Substitutions in a minibinder against UPF0102 protein CODIS_00140

The target is UPF0102 protein CODIS_00140, from Gammaproteobacteria.

Target sequence: MIAKHLEYGQQAEQQALDFLQSRGLRLQERNFRCKTGEIDLVMRDAGTLVFVEVRFRQSNDFGRALETVTASKQRKLLATANRYIQMKRIDSACRFDIVALNGSGSTPMEWIKNAIQIAW

Starting binder sequence: MRSRELLERAIRARPEMAESRQDGRRQWLRAAELAELLGISEAEARELLAAIEELLRSFGIEPHRDPDGNPSVHPGIFLAVLSVAAQELRQ

Co-folded model of the target and the binder:
């Protein structure tokens, strides 16, 4: 159901936002979109601009190898982040984080800082 | 071939470059900043920037030019693009 997926994604995004705010990050912008793609959350961690991709995984949906961030997805994220940086005239450091939410388990949320440098 | 070697050199230097970016330095990288950062000549840095511009275009990113027409890149985008390029080369 399309409506259920939108509702589910909005809940996951809100949970990620609440989590990051509890860790001291400040929200700059939500759901930034342009022709190259979209960024779920743009946050500030002190002076650093943080582009956050929110991902949701159900425990019984186990296609982890298929859900690894592809170069195509990374390129779209980078193009969109670059557009944001140019439009807003950002001079500060920036980084790319992933917040992955798990539908079950003891650790429902995983925060990967600098995901491009580490995971990619 | 020379451009590829410069790209690979920059890729290997990513951890040191990420650590060396501090307050008070210019945030956007031009040839002079890249030359200093990587310990290469300005001529080599210009070649690297040209290669980076080509890579950015392949990502659908419009390369940035300062008011003097000189190419420049935000260091966060620079490092991220290098990281994706490094992953693609290993595959």
């Amino acid at each position: 159901m399309i409506a259920k997926h939108l509702e589910y994604g909005q809940q996951a995004e809100q949970q990620a936002l609440d989590f990051l705010q509890s860790r001291g990050l400040r929200l700059q912008e939500r759901n930034f979109r342009c022709k190259t793609g979209e960024i779920d959350l743009v946050m500030r961690d002190a002076g650093t601009l943080v582009f956050v991709e929110v991902r949701f995984r159900q425990s019984n949906d186990f296609g982890r190898a298929l859900e690894t961030v592809t170069a195509s997805k990374q390129r779209k994220l980078l193009a969109t982040a670059n557009r944001y940086i140019q439009m807003k005239r950002i001079d500060s450091a920036c980084r790319f984080d992933i917040v992955a939410l798990n539908g079950s388990g003891s650790t429902p949320m995983e925060w990967i800082k600098n995901a491009i440098q580490i995971a990619w | 071939m020379r451009s590829r070697e410069l790209l690979e050199r920059a890729i290997r230097a990513r951890p040191e470059m990420a650590e060396s970016r501090q307050d008070g330095r210019r945030q956007w990288l031009r040839a002079a900043e890249l030359a200093e950062l990587l310990g290469i000549s300005e001529a080599e840095a210009r070649e690297l920037l040209a290669a980076i511009e080509e890579l950015l275009r392949s990502f659908g990113i419009e390369p940035h030019r300062d008011p003097d027409g000189n190419p420049s890149v935000h260091p966060g985008i620079f490092l991220a693009v290098l990281s994706v390029a490094a992953q693609e080369l290993r595959q």

Every structure and outcome here is computed, and none rests on measurement.

Design 1. S83T+Q87R+E88I alters the binder's fourth helix, where Ser83 grazes target Ile116, Gln117 and Trp120, Gln87 packs against Trp120, and Glu88 forms a salt bridge with target Arg75. If these substitutions enter the starting binder, our first baseline, binding is predicted to weaken. Thr83 settles against Ile116, but Arg87 only brushes Gln74 and Trp120, and Ile88 finds no steady partner. Binder Val84 also loses its packing against target Gln74 and Leu78. A looser fit along the helix may be responsible, though no single substitution can be blamed.

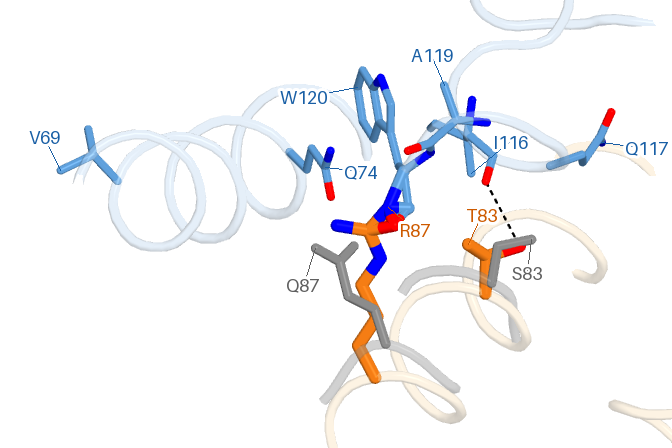
S83T and Q87R near target Gln74, Ile116, Gln117 and Trp120, with old side chains in gray, new ones in orange and target residues in blue. Throughout, dashed lines are the polar contacts of just the one model drawn; the text follows the consensus of the predictions, so the two can differ.

Design 2. In I52F+F59W+H64Y, binder Ile52 has no steady target contact, Phe59 lies against target Arg75 and Leu78, and His64 skims target Gln86. The combination probably improves binding, according to the prediction, and becomes the baseline. Phe52 stays off the target, Trp59 rests on Arg75 alone, and Tyr64 packs against Gln86, while binder Glu62 loses its backbone hydrogen bond to Gln86. Broad aromatic rings can cover the long side chains of arginine and glutamine, which may help, but the contributions are not separated.

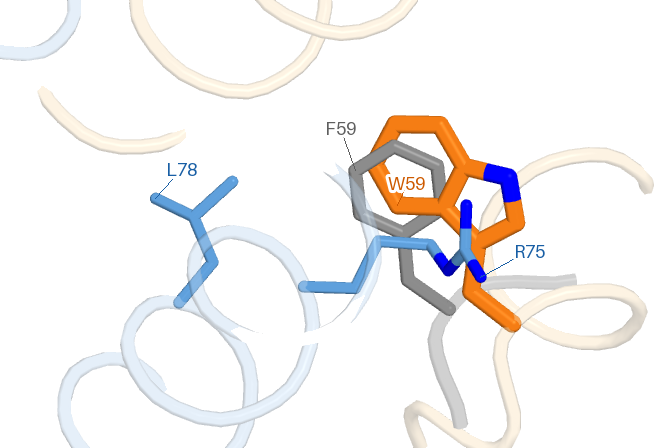
F59W beside target Arg75 and Leu78.

Design 3. Q22R changes a residue in the binder's first helix that has no lasting contact with the target. Given Q22R, the variant is expected to equal the baseline in binding, and it is not kept. Arg22 finds no partner either, so the added charge presumably has little to act on.

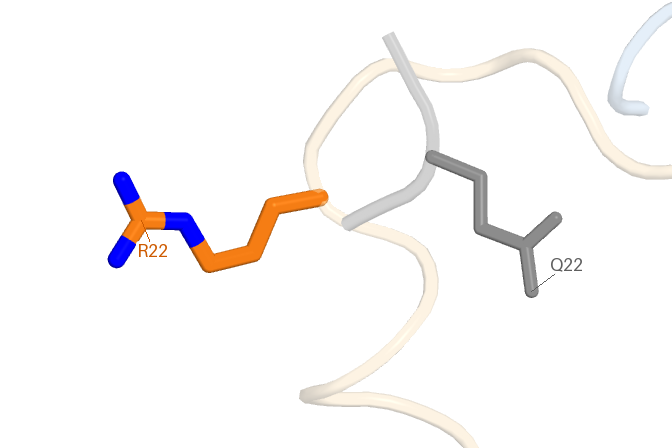
Q22R, with the old binder laid onto the new pose and no target residue near enough to draw.

Design 4. A80L enlarges binder Ala80, whose methyl group sits against target Leu78 and Phe96. The predicted effect of A80L on binding is a probable impairment, and the baseline stands. Leu80 keeps those contacts and also reaches target Ile116. Although leucine suits such hydrophobic neighbors chemically, the space may be too shallow to take it without disturbing the fit of the helix.

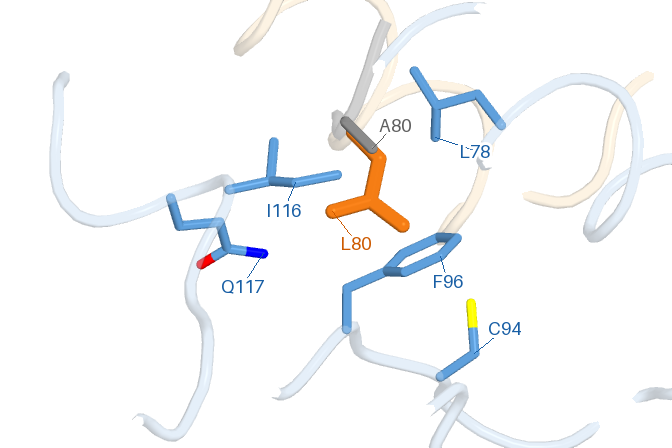
A80L among target Leu78, Cys94, Phe96, Ile116 and Gln117.

Design 5. E36R+G60E replaces Glu36 in the binder's second helix and Gly60 in a loop, neither of which touches the target steadily. If the pair is introduced, binding is predicted to improve, and this becomes the baseline. Arg36 remains out of contact, and Glu60 just brushes target Thr36 and Ala79. Binder Glu62 regains its backbone hydrogen bond to target Gln86. Replacing a flexible glycine might steady this loop, but an effect of Arg36 cannot be excluded.

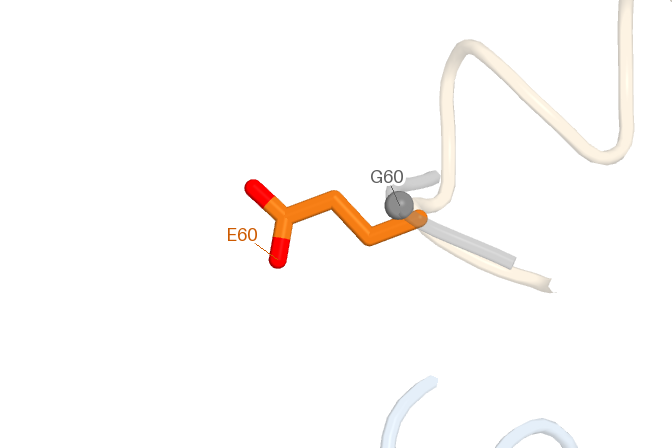
G60E, with no target residue close enough to be shown.

Design 6. With R14L+L79I, the outgoing binder residues are Arg14, which grazes target Trp120, and Leu79, which has no steady contact. The pair probably makes no difference to predicted binding and is dropped. Leu14 does not hold on to the target, while Ile79 packs against Trp120. The changes may offset each other, or both may matter little.

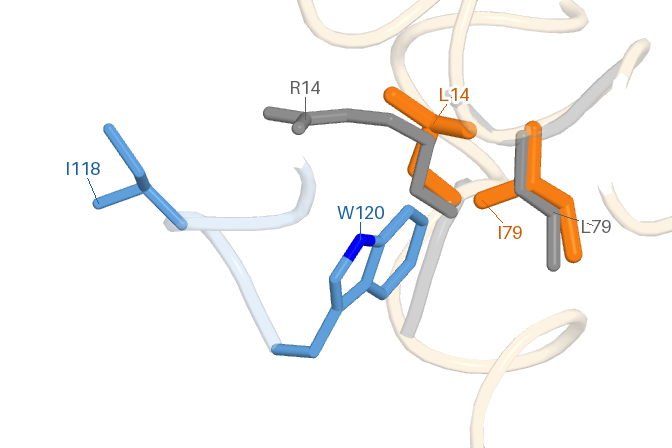
L79I and R14L near target Ile118 and Trp120.

Design 7. L79I+A80V changes neighbors in the binder's fourth helix. In the baseline, Leu79 is clear of the target and Ala80 rests on target Phe96. Given both substitutions, the variant is expected to fall far short of the baseline in binding and is discarded. Ile79 meets target Gln117 and Trp120, and Val80 meets Leu78, Phe96, Ile116 and Gln117. Binder His74 gains target Ala93 and binder Ile77 gains Phe96, while binder Trp28 leaves target Gln86. Since L79I is tolerated in design 6, suspicion falls on Val80, which is bulkier than alanine and less suited to a helix.

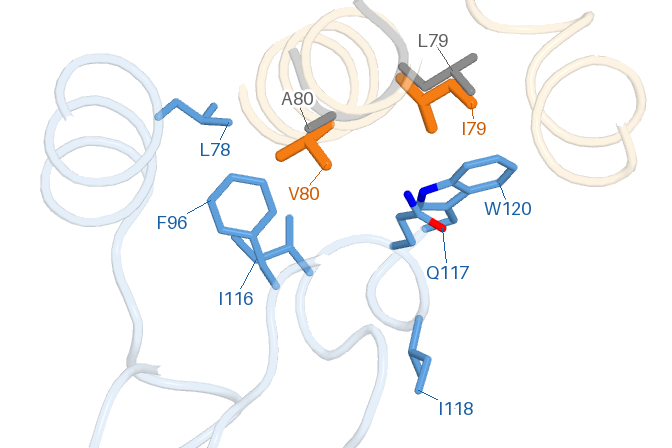
A80V and L79I near target Leu78, Phe96, Ile116, Gln117 and Trp120.

Design 8. I61P replaces a binder loop residue that packs against Leu78, Ala79 and Asn82 on a target helix. For I61P, the prediction is a probable large impairment of binding, so Ile61 stays. Pro61 only skims Asn82, and binder Glu62 loses a backbone hydrogen bond to that residue. Binder Arg26 and Trp28 give up target Ser92 and Gln86, respectively, although binder Gln27 gains contacts along target Asp91 to Ala93. Proline likely both removes a well-fitted hydrophobic side chain and constrains the loop awkwardly.

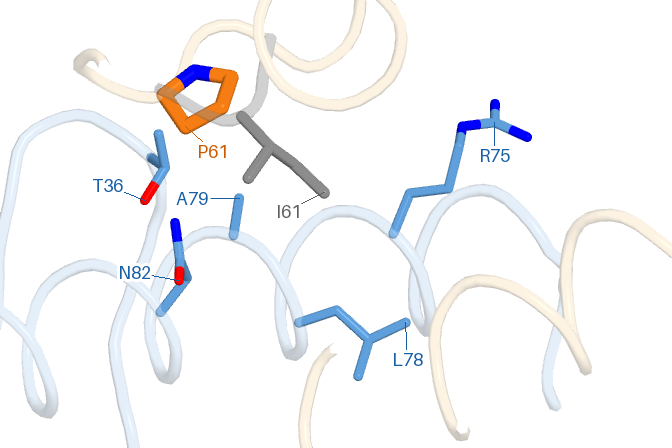
I61P facing target Arg75, Leu78, Ala79 and Asn82.

Design 9. P15A removes a proline in the binder's first helix that lightly touches target Trp120. If P15A is introduced, binding is predicted to stay about the same, and the baseline is unchanged. Ala15 has no steady contact, suggesting that the original touch contributes little.

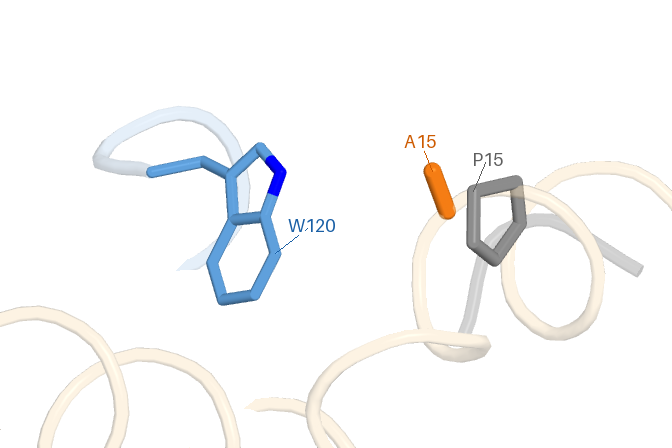
P15A near target Trp120.

Design 10. R26H+L79I+V81L involves binder Arg26, which lies along target Asp91, Ser92 and Ala93, binder Leu79, which is out of contact, and binder Val81, which grazes target Leu78. Together they probably impair binding severely in the model and are not kept. His26 forms a backbone-to-backbone hydrogen bond with Asp91 and retains Ser92 and Ala93. Ile79 reaches target Trp120, and Leu81 packs against Leu78. Binder Val84 gains target Arg75, but binder Ile61 loses target Asn82. Extra bulk at position 81 could displace the binder, though that substitution is not isolated.

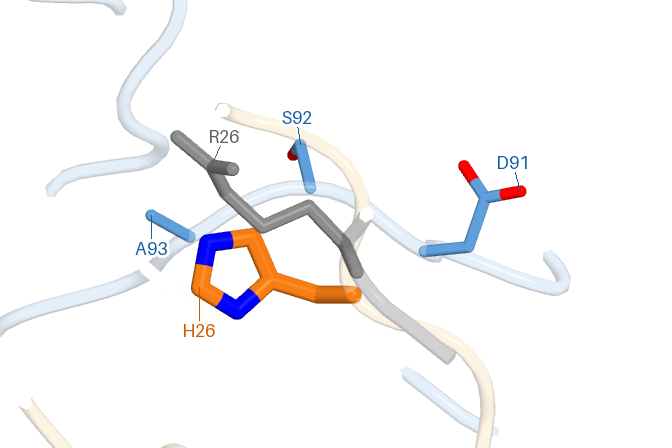
R26H beside target Asp91, Ser92 and Ala93.

Design 11. E88M removes the charge of binder Glu88, which packs against target Ala71 and forms a salt bridge with Arg75. Given E88M, the variant is expected to match the baseline in binding, and Glu88 is retained. Met88 merely brushes Arg75. The salt bridge thus appears dispensable, perhaps because water competes for charged groups at the interface edge. Its loss alone is unlikely to explain design 1.

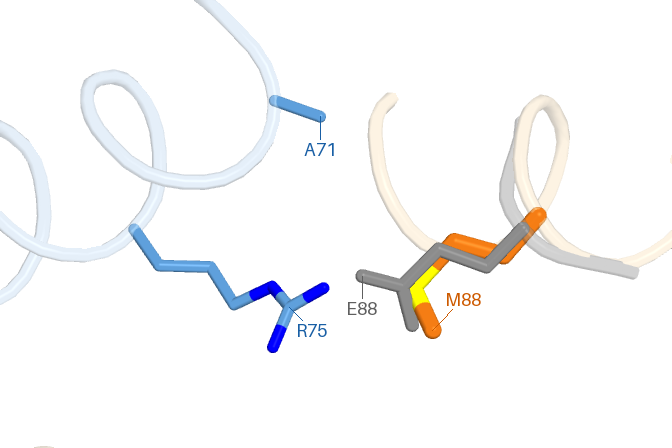
E88M near target Ala71 and Arg75.

Design 12. P75L replaces binder Pro75, which sits early in the fourth helix without steady target contact. The computed effect of P75L on binding is a probable improvement, and it joins the baseline. Leu75 also stays off the target. Binder Gln27 gains a backbone hydrogen bond to target Asp91 and packs against Asp91 and Ser92, while binder Arg26 leaves Ser92 and Trp28 leaves target Gln86. The benefit seems indirect, perhaps from altered packing within the binder. Similar shifts occur in design 8, so they do not guarantee a gain.

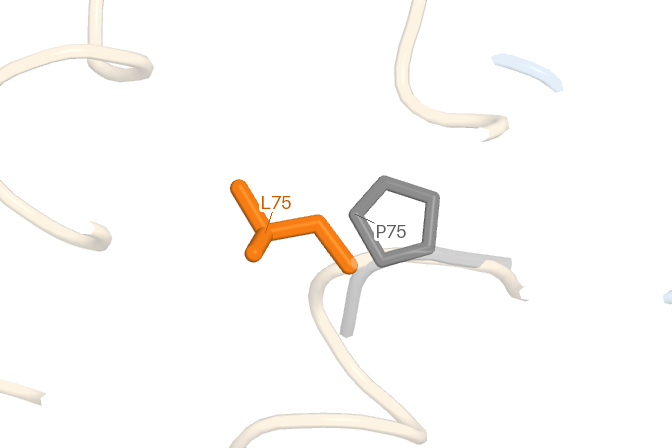
P75L, with no target residue within drawing range.

Design 13. R26Q+A80I changes binder Arg26, now only grazing target Asp91, and binder Ala80, seated against target Leu78 and Phe96. If the pair is introduced, binding is predicted to weaken, so the baseline holds. Gln26 has no steady contact, and binder Gln27 loses its hydrogen bond to Asp91. Ile80 adds target Ile116 and Gln117 to the alanine's partners, while binder His74 and Ile77 gain target Ala93 and Leu78, respectively. Crowding at position 80 would agree with designs 4 and 7, though R26Q may share the cost.

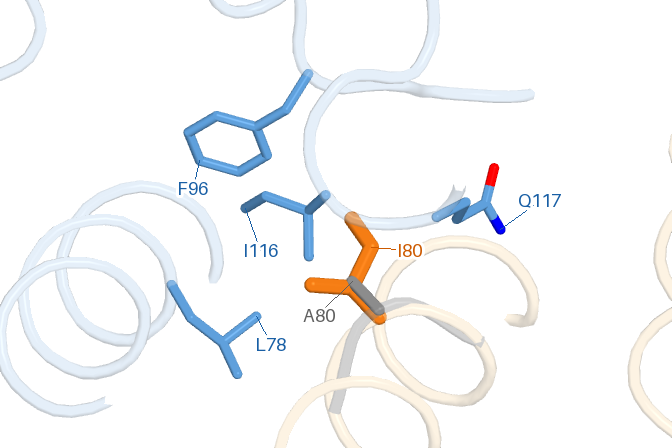
A80I among target Leu78, Phe96, Ile116 and Gln117.

Design 14. E60K reverses the charge of binder Glu60, which skims target Ala79. The substitution probably leaves predicted binding unchanged and is not adopted. Lys60 just touches target Thr36. Since either charge serves, the gain in design 5 is unlikely to come from an attraction specific to glutamate.

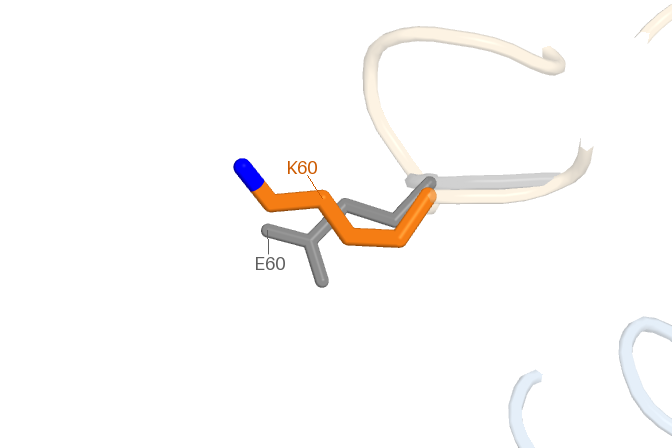
E60K, with no target residue near enough to appear.

Design 15. In P15S+R25Q+Y64N, binder Pro15 is out of contact, Arg25 brushes target Asp91, and Tyr64 packs against target Gln86. Given these substitutions, the variant is expected to equal the baseline in binding, and none is carried forward. Ser15 stays clear, Gln25 still brushes Asp91, and Asn64 keeps the Gln86 contact. Binder Arg26 gains a salt bridge with Asp91. Position 64 apparently can do without an aromatic ring, unless the new bridge masks a loss.

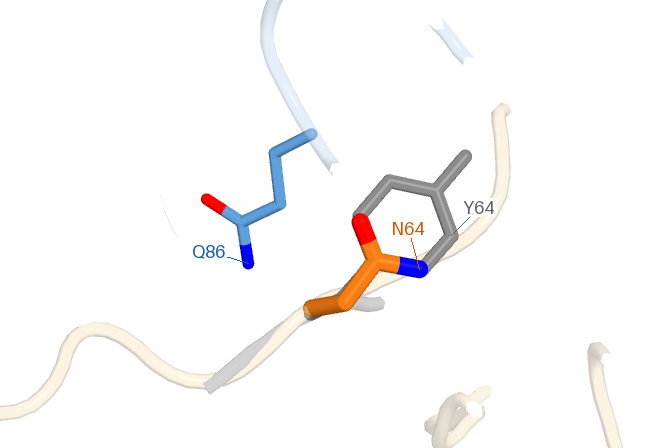
Y64N beside target Gln86.

Design 16. L79F+V84Y puts rings in place of binder Leu79, which grazes target Gln117 and Trp120, and binder Val84, which packs against target Gln74 and Leu78. The modelled effect on binding is a probable impairment, and the pair is set aside. Phe79 lies against Trp120. Tyr84 spreads over target Ala71, Gln74, Arg75 and Leu78, hydrogen bonding to Arg75 and the Ala71 backbone. However, binder Ile61 loses Leu78, suggesting that one or both rings push the binder out of its closer fit.

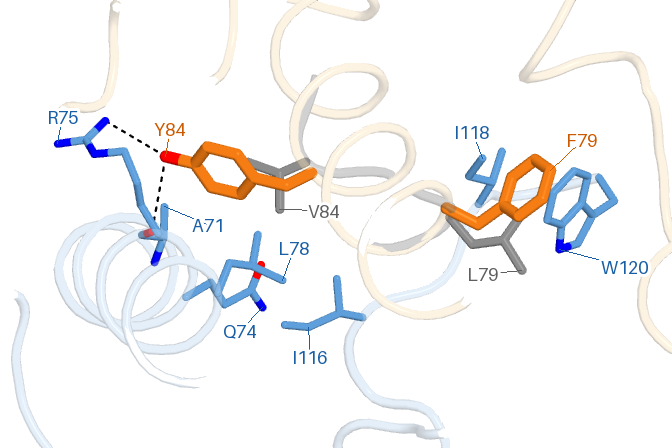
V84Y and L79F near target Ala71, Gln74, Arg75, Leu78 and Trp120.

Design 17. R26Y replaces binder Arg26, whose only contact is a light one with target Asp91. If R26Y is introduced, binding is predicted to stay about the same, and the baseline remains. Tyr26 touches Asp91 just as lightly, so a positive charge seems unnecessary here.

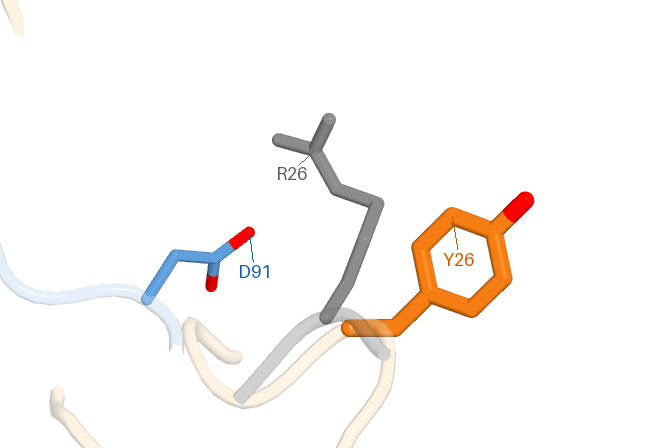
R26Y near target Asp91.

Design 18. I77R replaces binder Ile77, which nestles against Ala81, Asn82 and Ile85 on the target helix. The substitution probably impairs predicted binding greatly and is rejected. The variant has no reliably modelled position on the target, so its contacts cannot be read. A long, charged side chain is presumably hard to accommodate on this largely nonpolar patch.

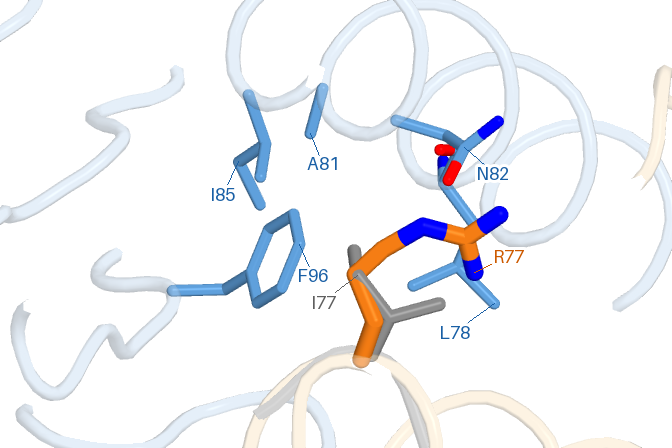
I77R with target Leu78, Ala81, Asn82, Ile85 and Phe96.

The best overall is design 12, which carries E36R+I52F+F59W+G60E+H64Y+P75L. It is predicted to bind far better than the starting binder, and its interface is modelled with confidence.

Final binder sequence: MRSRELLERAIRARPEMAESRQDGRRQWLRAAELARLLGISEAEARELLAAFEELLRSWEIEPYRDPDGNPSVHLGIFLAVLSVAAQELRQ

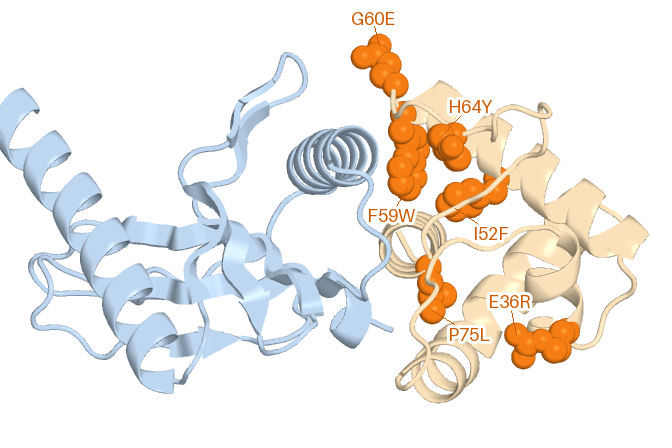
The whole final complex, with the target in pale blue, the binder in pale orange and side chains that differ from the start as orange spheres.

Against this target, the predictions favor a close hydrophobic fit along the helix from Gln74 to Gln86 and the adjacent Phe96. Binder Ile61 and Ile77 appear central and are best kept as branched nonpolar residues, with no proline at 61 or arginine at 77. Binder position 80 favors alanine, since every larger replacement, alone or combined, lowers predicted binding despite adding contacts. Compact valines at binder positions 81 and 84 are the safer choice near target Leu78, though that evidence comes from combined substitutions.

Around this core, the favored design places binder Trp59 on target Arg75 and the Glu62 backbone against target Asn82 and Gln86. Binder Trp28 and His74 cover target Ile85 and, with Gln27, hydrogen bond to the target loop from Ile90 to Ser92. These residues are not tested singly. Binder positions 15, 22, 26, 60 and 88 tolerate the single substitutions tried, so charge pairing at the edges seems secondary. The predictions favor leucine over proline at binder position 75, away from the target, and discourage adding bulk to the fourth helix merely to gain contacts.